# Editing a nanobody against ribosome-binding factor A

The nanobody covers a patch of ribosome-binding factor A, from an Elusimicrobiota bacterium, where a helix lies beside a β-strand. The helix mixes charged and hydrophobic side chains, while the strand offers exposed backbone for hydrogen bonding.

Target sequence: MISRRLERVNELLLREIANFVLENQPPDTGLLTFTSVKTTDDLMSARVFYSVLGSDAEKTRAAEALNGMKYDLTRSMRRLESLRRIPVLEFVWDETPERAARINELIQRIHTEEPPPPAPRRRKRPEGQ

Starting nanobody: QVKLQESGGGLVQPGGSLRLSCASSVPLSSIYRLGWYRQAPGKQRELVAGIFSNGGTRYADSVKGRFTISRDDAKNTVFLQMNSLTTEDTAVYYCNAYIFRGRQGAQYWGQGTQVTVSS

Folding the sequences together gives this model.
């Protein structure tokens, strides 16, 4: 359950973090993507979910770079926004894309193993197709 | 929601060049990062090049100096110029868009275009 205020804070944090990291990311850290931000209701902390497309070495360097940027990132956000407090950031590896794909495959199997719905009867699909 | 269509793949001899295109169904200004990835048979999909909304670029080490990513906002199209191709560049090449959706980042993929480098 997320209020409008909290939703806007999460959106702001995602954009500010991505932009700061883009400008300050060291080389050979792969292609970083921030997938979501979840801030606590009291705005004291925020989990910042990310993924890296790259080698294992690049993934390790990315995690180290993100943690090394926390202080400067927090200071940068303090200057730019009207937030009274900047949440303490925790960068969390996000495996959601792989897990979502696996869940969809399981859902597909369940539907396939049950009797199929009635075969599609000829009816005009007016989809303009 | 976002559709990406790659084109420009084909068969080319070693040392040759190709230019890939990726047409976007939305303005490139709404996309935070566009990228080219490739996947050879039996291998994992890997980064080739990326271009960000601020114009910044990133390249895999294996393609630096040979490949150039660029964008044309008026045509809603991203390009990958590939020079000095080798058989190791043979793969299906995919376009990817990374877009902010509220507090989430969403990725969209094209269907891919085959690049084959063989003598």
């Amino acid at each position: 359950m997320i209020s409008r205020r909290l939703e806007r804070v999460n959106e702001l944090l995602l954009r500010e973090i991505a932009n700061f990291v883009l400008e300050n990311q060291p080389p050979d850290t792969g292609l970083l993507t921030f997938t979501s931000v979840k801030t606590t209701d009291d705005l004291m902390s925020a989990r910042v979910f990310y993924s890296v497309l790259g080698s294992d070495a690049e993934k390790t360097r990315a995690a180290e770079a993100l943690n090394g940027m926390k202080y400067d990132l927090t200071r940068s956000m303090r200057r730019l926004e009207s937030l009274r407090r900047i949440p303490v950031l925790e960068f969390v590896w996000d495996e959601t894309p792989e897990r979502a794909a696996r869940i969809n495959e399981l859902i597909q199997r369940i539907h396939t193993e049950e009797p199929p719905p009635p075969a599609p009867r000829r009816r005009k699909r007016p989809e303009g197709q | 929601q976002v559709k990406l269509q790659e084109s420009g793949g084909g068969l080319v001899q070693p040392g040759g060049s190709l230019r890939l295109s990726c047409a976007s169904s939305v303005p490139l200004s709404s996309i935070y990062r566009l990228g080219w990835y490739r996947q050879a048979p039996g291998k994992q999909r890997e980064l080739v090049a990326g271009i960000f909304s601020n114009g910044g670029t990133r390249y895999a080490d294996s393609v630096k100096g040979r490949f150039t990513i660029s964008r044309d906002d008026a045509k809603n199209t991203v390009f990958l110029q590939m020079n000095s191709l080798t058989t190791e560049d043979t793969a299906v090449y995919y376009c990817n868009a990374y877009i902010f959706r509220g507090r989430q980042g969403a990725q969209y993929w094209g269907q891919g275009t085959q690049v084959t480098v063989s003598s």

All structures and outcomes here reflect a computer model's assessment of the interface, and none is a laboratory measurement. Numbering is sequential along each chain and follows no antibody scheme.

Initially, the binder's CDR1 and CDR2 loops sit around target Ala18, Leu22 and Leu31, while CDR3 spans helix and strand. Each round edits the current lead, beginning with the starting nanobody, and edits carry forward only when they improve on it.

## Round 1: positions 102 and 103

G102D with R103K is predicted to weaken binding sharply. In CDR3, Gly102 grazes target Glu11 and Leu14, while Arg103 rests on target Asn10 and hydrogen-bonds to the Val37 backbone. The variant has no reliable pose. Aspartate beside a glutamate could be repelled, although the two edits cannot be separated.

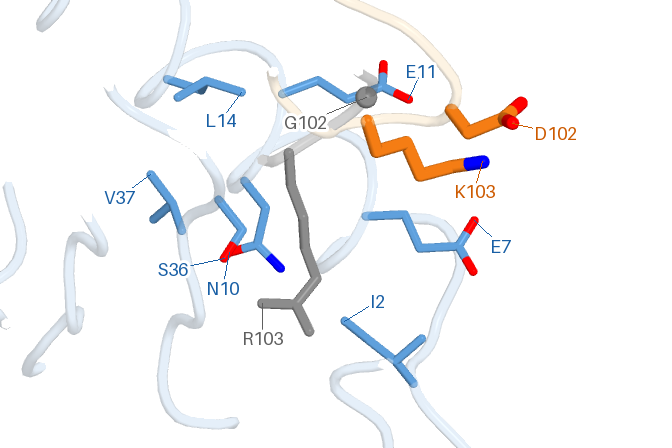
R103K and G102D near target Asn10, Glu11, Leu14 and Val37, with old side chains in gray, new ones in orange and target residues in blue. Each close-up shows one of several predicted models, with close polar atoms joined by dashes; only those that persist from model to model count as bonds in the text.

## Round 2: positions 33 and 58

Combining R33I and R58S greatly weakens predicted binding. Arg33 in CDR1 lies against target Leu31 and hydrogen-bonds to Thr33 and the Leu32 backbone. Arg58 in CDR2 bonds to the target's Leu22 backbone and touches Gln25. Neither replacement has arginine's reach, and the model cannot place the variant confidently.

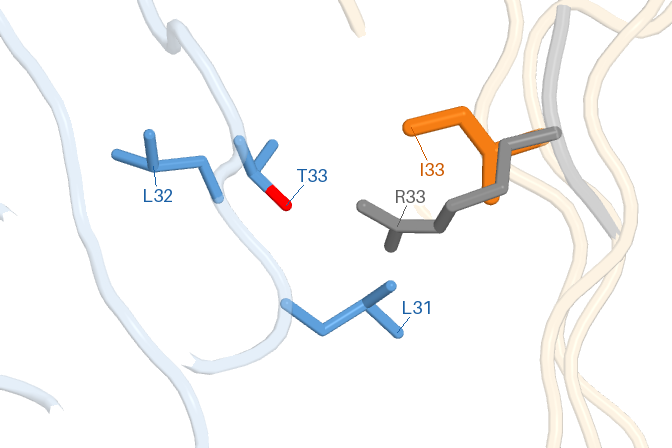
R33I beside target Leu31, Leu32 and Thr33, with the variant overlaid on the earlier pose.

## Round 3: position 58

R58S alone is also predicted to weaken binding severely. Serine is probably too short to reach the target's Leu22 backbone or Gln25, and no dependable pose emerges. This edit is enough to account for the previous result, leaving the effect of R33I unknown.

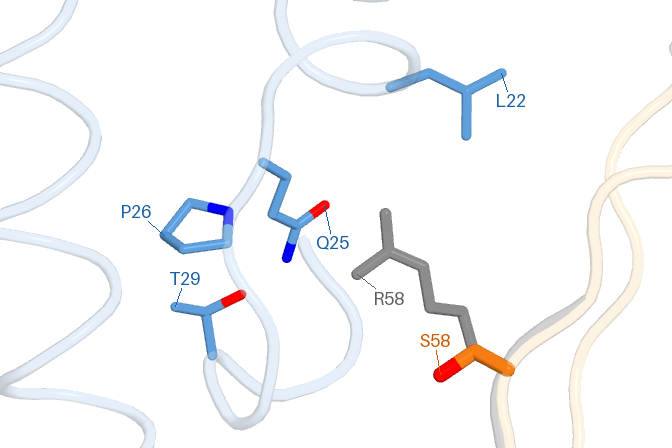
R58S near target Leu22 and Gln25, superimposed on the earlier pose.

## Round 4: positions 54, 102 and 103

Together, N54I, G102N and R103L are predicted to weaken binding substantially. Asn54 in CDR2 touches target Leu22 and hydrogen-bonds to Glu23, a bond that isoleucine's side chain cannot make. CDR3 also loses a flexible glycine and a positive charge near the helix's acidic residues. The pose becomes uncertain, and any of these edits could be responsible.

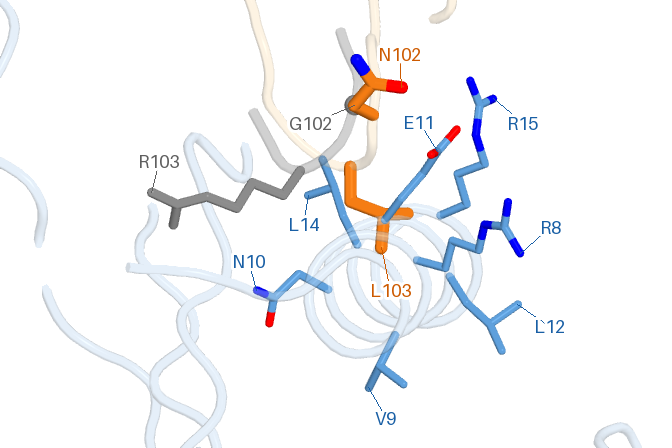
R103L and G102N near target Asn10, Glu11 and Leu14, overlaid on the earlier pose.

## Round 5: positions 33, 102 and 103

Predicted binding weakens steeply with R33Y, G102H and R103H. Rings replace the arginines facing target Leu32 and Asn10 and the glycine beside Glu11, and no trustworthy pose results. Every variant that replaces Gly102 has fared badly, suggesting limited room there, but each also changes Arg103.

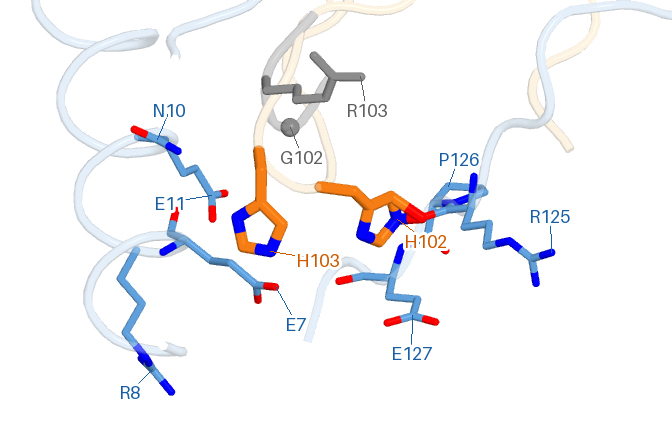
R103H and G102H with target Glu7, Asn10 and Glu11.

## Round 6: positions 32 and 54

Y32F with N54R is predicted to strengthen binding, and this variant becomes the current lead. Tyr32 in CDR1 touches target Ala18 and hydrogen-bonds to its backbone; Phe32 gives up that bond but lies across Ala18 and Asn19. Arg54 keeps no stable contact, forfeiting those Asn54 makes with target Leu22 and Glu23.

The binder shifts, moving Arg103 from target Asn10 toward Glu7. Its Gln107 gains a hydrogen bond to target Thr33 as its Arg33 loses one. A better fit for the phenyl ring is plausible, though neither edit is tested alone.

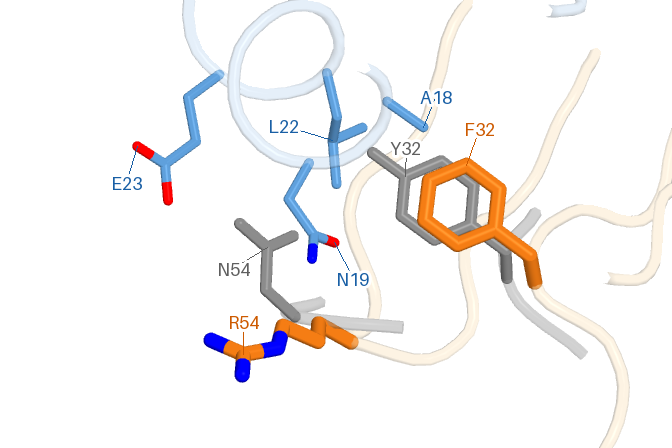
Y32F and N54R alongside target Ala18, Asn19, Leu22 and Glu23.

## Round 7: positions 52 and 100

The pair F52L and F100Y is predicted to weaken binding drastically. Phe52 in CDR2 rests on target Leu22, and Phe100 in CDR3 covers target Leu14, Arg15 and Ala18. The variant cannot be positioned reliably. Leucine may pack less well, or tyrosine's hydroxyl may fit poorly against this largely nonpolar patch.

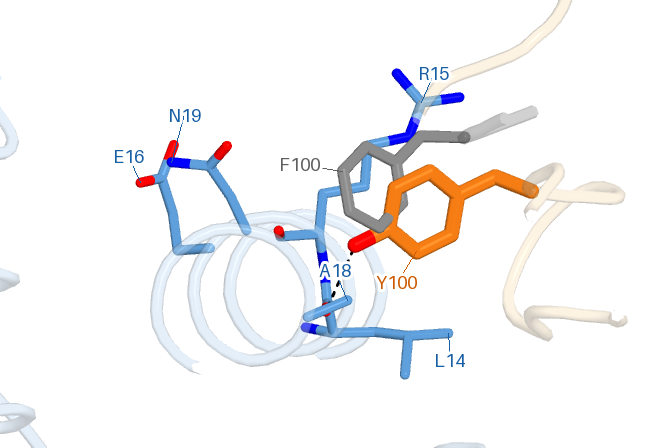
F100Y beside target Leu14, Arg15 and Ala18.

## Round 8: positions 33, 34 and 103

R33Y, L34M and R103S leave predicted binding about unchanged and are not retained. In a shifted pose, Tyr33 loses the arginine's contacts with target Leu31 and Leu32, while position 34 has no stable contact before or after. Ser103 touches target Asn10 and Glu11 instead of Glu7 and Glu11. Neither arginine appears indispensable in this combination.

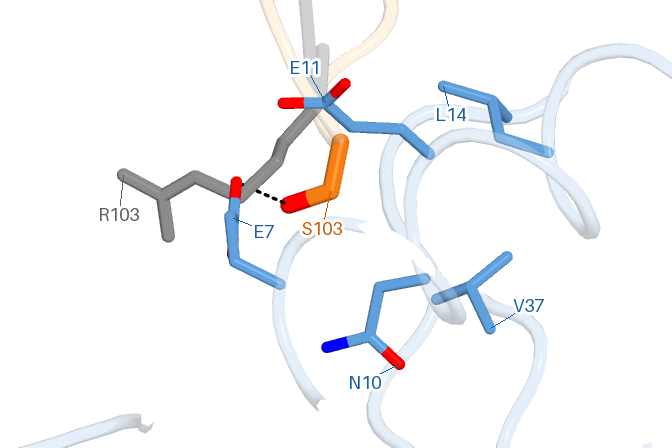
R103S near target Glu7, Asn10 and Glu11.

## Round 9: position 103

On its own, R103Y is predicted to strengthen binding and joins the current lead. Arg103 contacts target Glu7 and Glu11; after a shift in pose, Tyr103 also reaches Ile2 and Asn10 and forms a backbone-to-backbone hydrogen bond with target Val37. A broad ring seems to serve better than a positive charge here, despite the acidic neighbors.

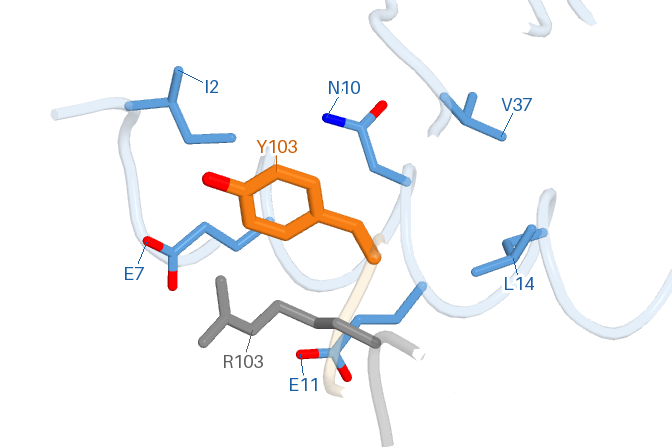
R103Y among target Ile2, Glu7, Asn10, Glu11 and Val37.

## Round 10: positions 98 and 105

Y98T with G105I causes a large predicted weakening of binding. These CDR3 positions line the target strand: Tyr98 lies on Thr33 and hydrogen-bonds to the Phe34 backbone, while Gly105 pairs its backbone with that of Thr35. Threonine may fall short, and branched isoleucine may disturb the pairing. No convincing pose remains.

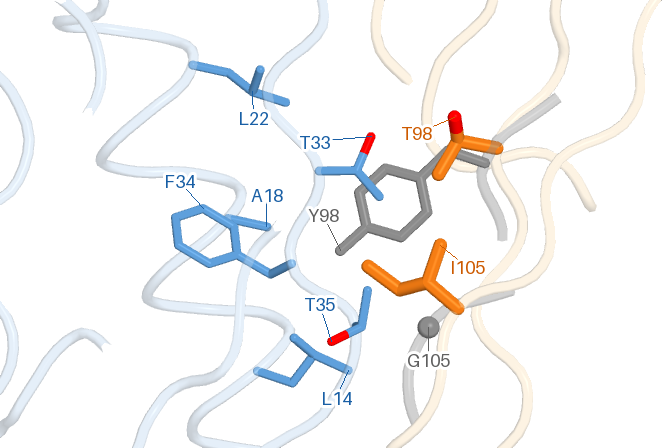
G105I and Y98T beside target Thr33, Phe34 and Thr35.

## Round 11: positions 100 and 105

With F100G and G105Y, binding is predicted to weaken markedly. One edit removes the ring covering target Leu14, Arg15 and Ala18, and the other adds a ring where the loop meets target Thr35. Lost packing or new crowding could explain why the model finds no secure placement.

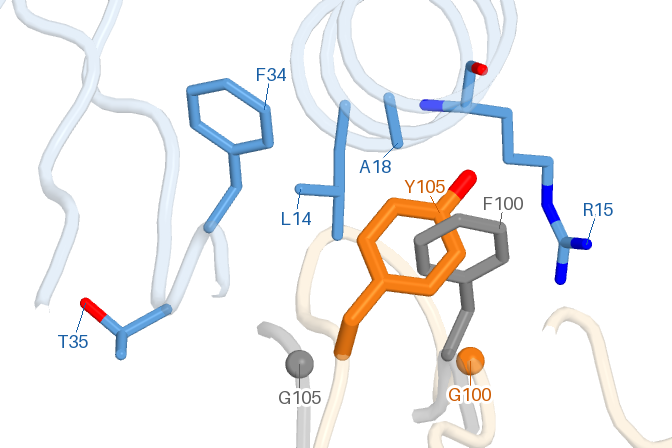
G105Y and F100G near target Leu14, Arg15, Ala18 and Thr35, laid over the earlier pose.

## Round 12: positions 98 and 105

Introducing Y98R and G105K is predicted to weaken binding heavily. Long, positively charged side chains replace the tyrosine and glycine that hold target Phe34 and Thr35, and the pose is again unresolved. This uncharged stretch of strand may suit them poorly, but their individual effects are unknown.

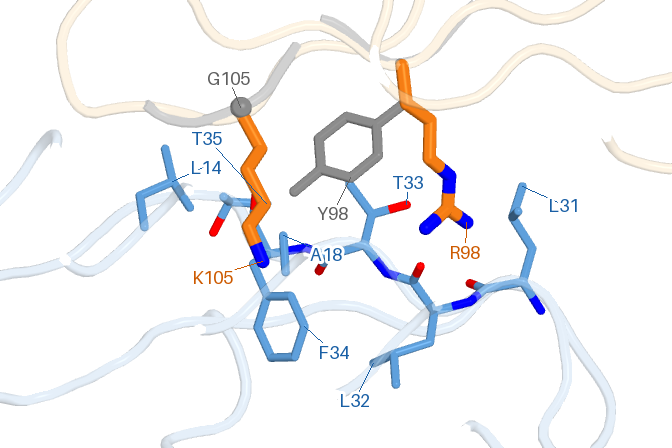
Y98R and G105K by target Thr33, Phe34 and Thr35, superimposed on the earlier pose.

## Round 13: positions 33, 34 and 52

R33Q, L34M and F52R together are predicted to strengthen binding, and all three enter the current lead. Where Phe52 rests on target Leu22, Arg52 instead hydrogen-bonds to Asn19 and forms a salt bridge with Glu23. Gln33 gives up the arginine's strand contacts and only brushes target Leu22, while Met34 makes no lasting contact.

As the binder shifts, its Gly102 backbone bonds to target Arg15 and its Gln107 settles against target Leu31. The new charge pair is an appealing explanation, though this round does not isolate it.

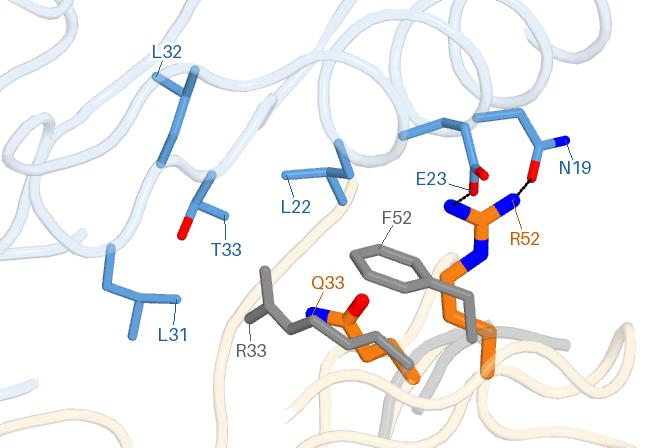
F52R and R33Q with target Asn19, Leu22, Glu23 and Leu31.

## Round 14: positions 52 and 103

R52F combined with Y103G is predicted to weaken binding greatly. Phe52 touches target Leu22 and Glu23 but lacks the arginine's polar bonds. Gly103 only skims target Leu14, Thr35 and Ser36, leaving the tyrosine's site on Glu7, Asn10 and Glu11. The shifted binder also loses its Gly102 bond to target Arg15 and the contact between framework Trp109 and target Leu53.

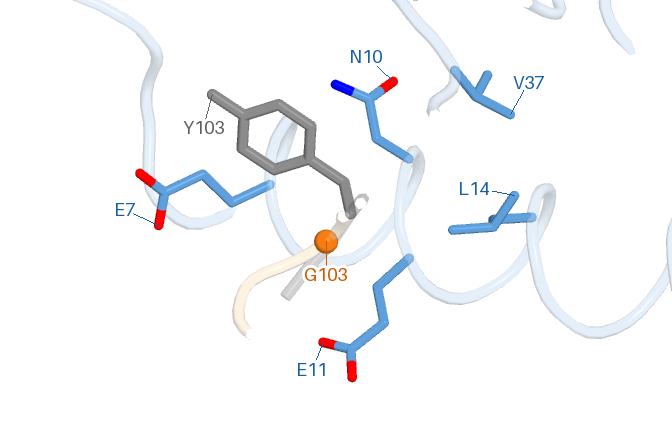
Y103G near target Glu7, Asn10, Glu11 and Leu14.

## Round 15: positions 52, 105 and 106

Binding is predicted to weaken sharply with R52L, G105F and A106E. Leucine cannot form the salt bridge to target Glu23, phenylalanine adds bulk beside target Thr35, and glutamate puts a charge where Ala106 lightly touches target Thr33. Without a credible pose, the loss cannot be assigned among them.

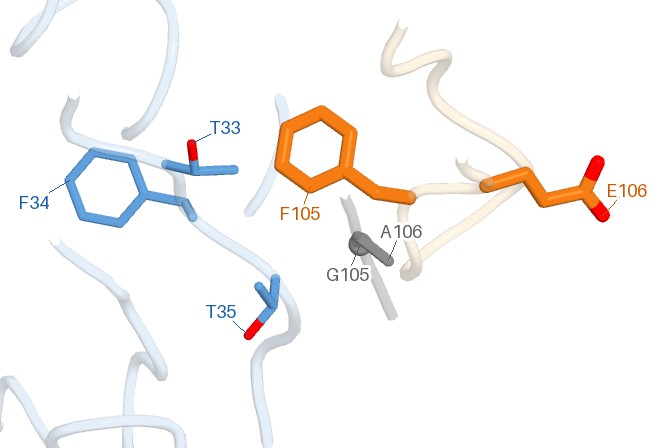
G105F and A106E along target Thr33, Phe34 and Thr35.

## Round 16: positions 33, 52 and 100

The combination of Q33L, R52L and F100D severely weakens predicted binding. Gln33 has only a marginal contact with target Leu22 to lose. Removing the salt bridge to Glu23 and placing a carboxylate by target Leu14 and Ala18 seem likelier causes, even with Arg15 nearby. The variant's placement is uncertain.

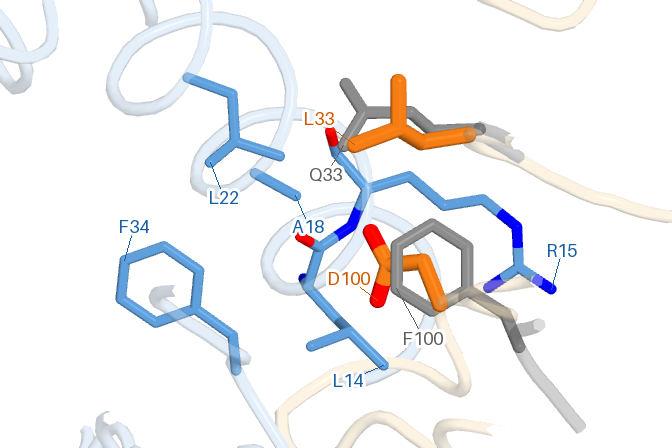
F100D and Q33L near target Leu14, Arg15, Ala18 and Leu22, overlaid on the earlier pose.

## Round 17: position 96

The single edit N96M is predicted to weaken binding substantially. At the base of CDR3, both asparagine and methionine merely graze target Leu31, so the local contact does not explain the result. The pose shifts, separating binder Gly102 from target Arg15 and binder Gln107 from target Leu31. Asn96 may help shape the loop.

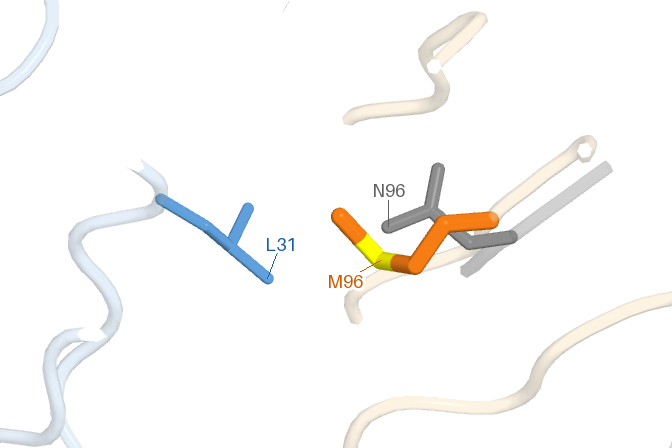
N96M beside target Leu31.

## Round 18: position 52

R52F alone is predicted to weaken binding, though less than when paired with Y103G. Phe52 lies against target Leu22 and Leu31, abandoning Asn19 and Glu23. In the shifted pose, binder Arg58 reaches target Gln25, but Gly102 loses its bond to target Arg15, and Gln107 loses its packing on target Leu31 and Thr33. The comparison supports a contribution from Arg52 itself and suggests that removing Tyr103 deepens the loss in round 14.

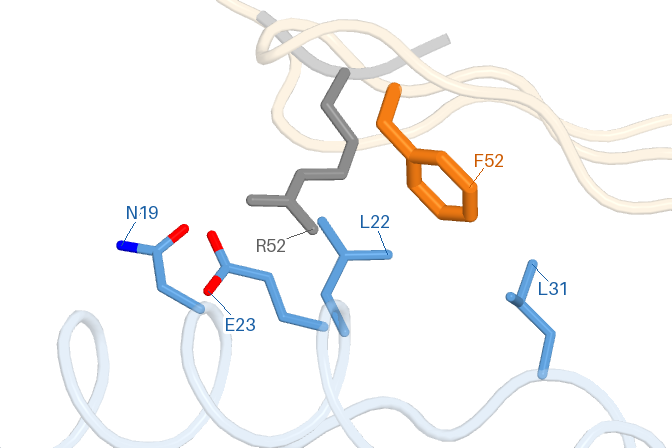
R52F with target Asn19, Leu22, Glu23 and Leu31.

## The final design and what the target favors

The best design comes from round 13 and carries Y32F, R33Q, L34M, F52R, N54R and R103Y. Its modelled interface is confident, and its predicted binding is much stronger than that of the starting nanobody.

Final sequence: QVKLQESGGGLVQPGGSLRLSCASSVPLSSIFQMGWYRQAPGKQRELVAGIRSRGGTRYADSVKGRFTISRDDAKNTVFLQMNSLTTEDTAVYYCNAYIFRGYQGAQYWGQGTQVTVSS

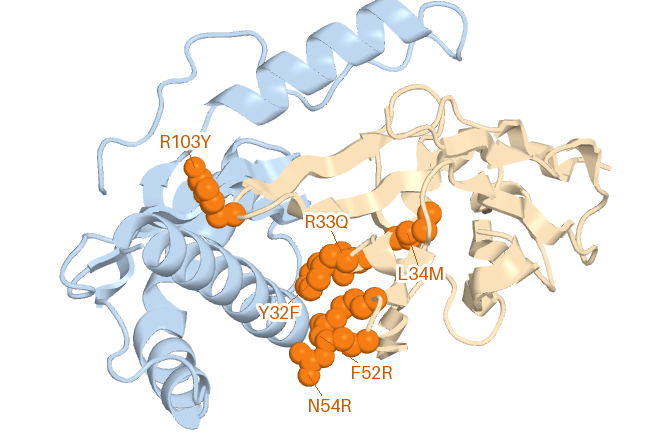
The complete final complex, with the target pale blue, the binder pale orange and side chains that differ from the start as orange spheres.

Along the target helix, the predictions favor aromatic packing together with a well-placed positive charge. Binder Tyr103 covers Glu7, Asn10 and Glu11, Phe100 covers Leu14, Arg15 and Ala18, and Phe32 covers Ala18, Asn19 and Leu22. Arg52 supplies the charge opposite target Glu23. Single edits support the choices at 52 and 103, while evidence for the phenylalanines comes from combinations.

Along the strand, the predictions favor close backbone contact, with binder Tyr98 bonding to target Phe34 and Gly105 pairing with target Thr35. Binder Gln107 hydrogen-bonds to target Thr33, and framework Tyr37 and Trp109 lay their rings against target Leu31.

The predictions argue against methionine at binder position 96, a hydrophobic replacement for Arg52 and, at least in the starting pose, serine at 58. Adding side chains at Gly102 or Gly105, or replacing Tyr98 or Phe100, also looks risky, although those changes appear only alongside other edits.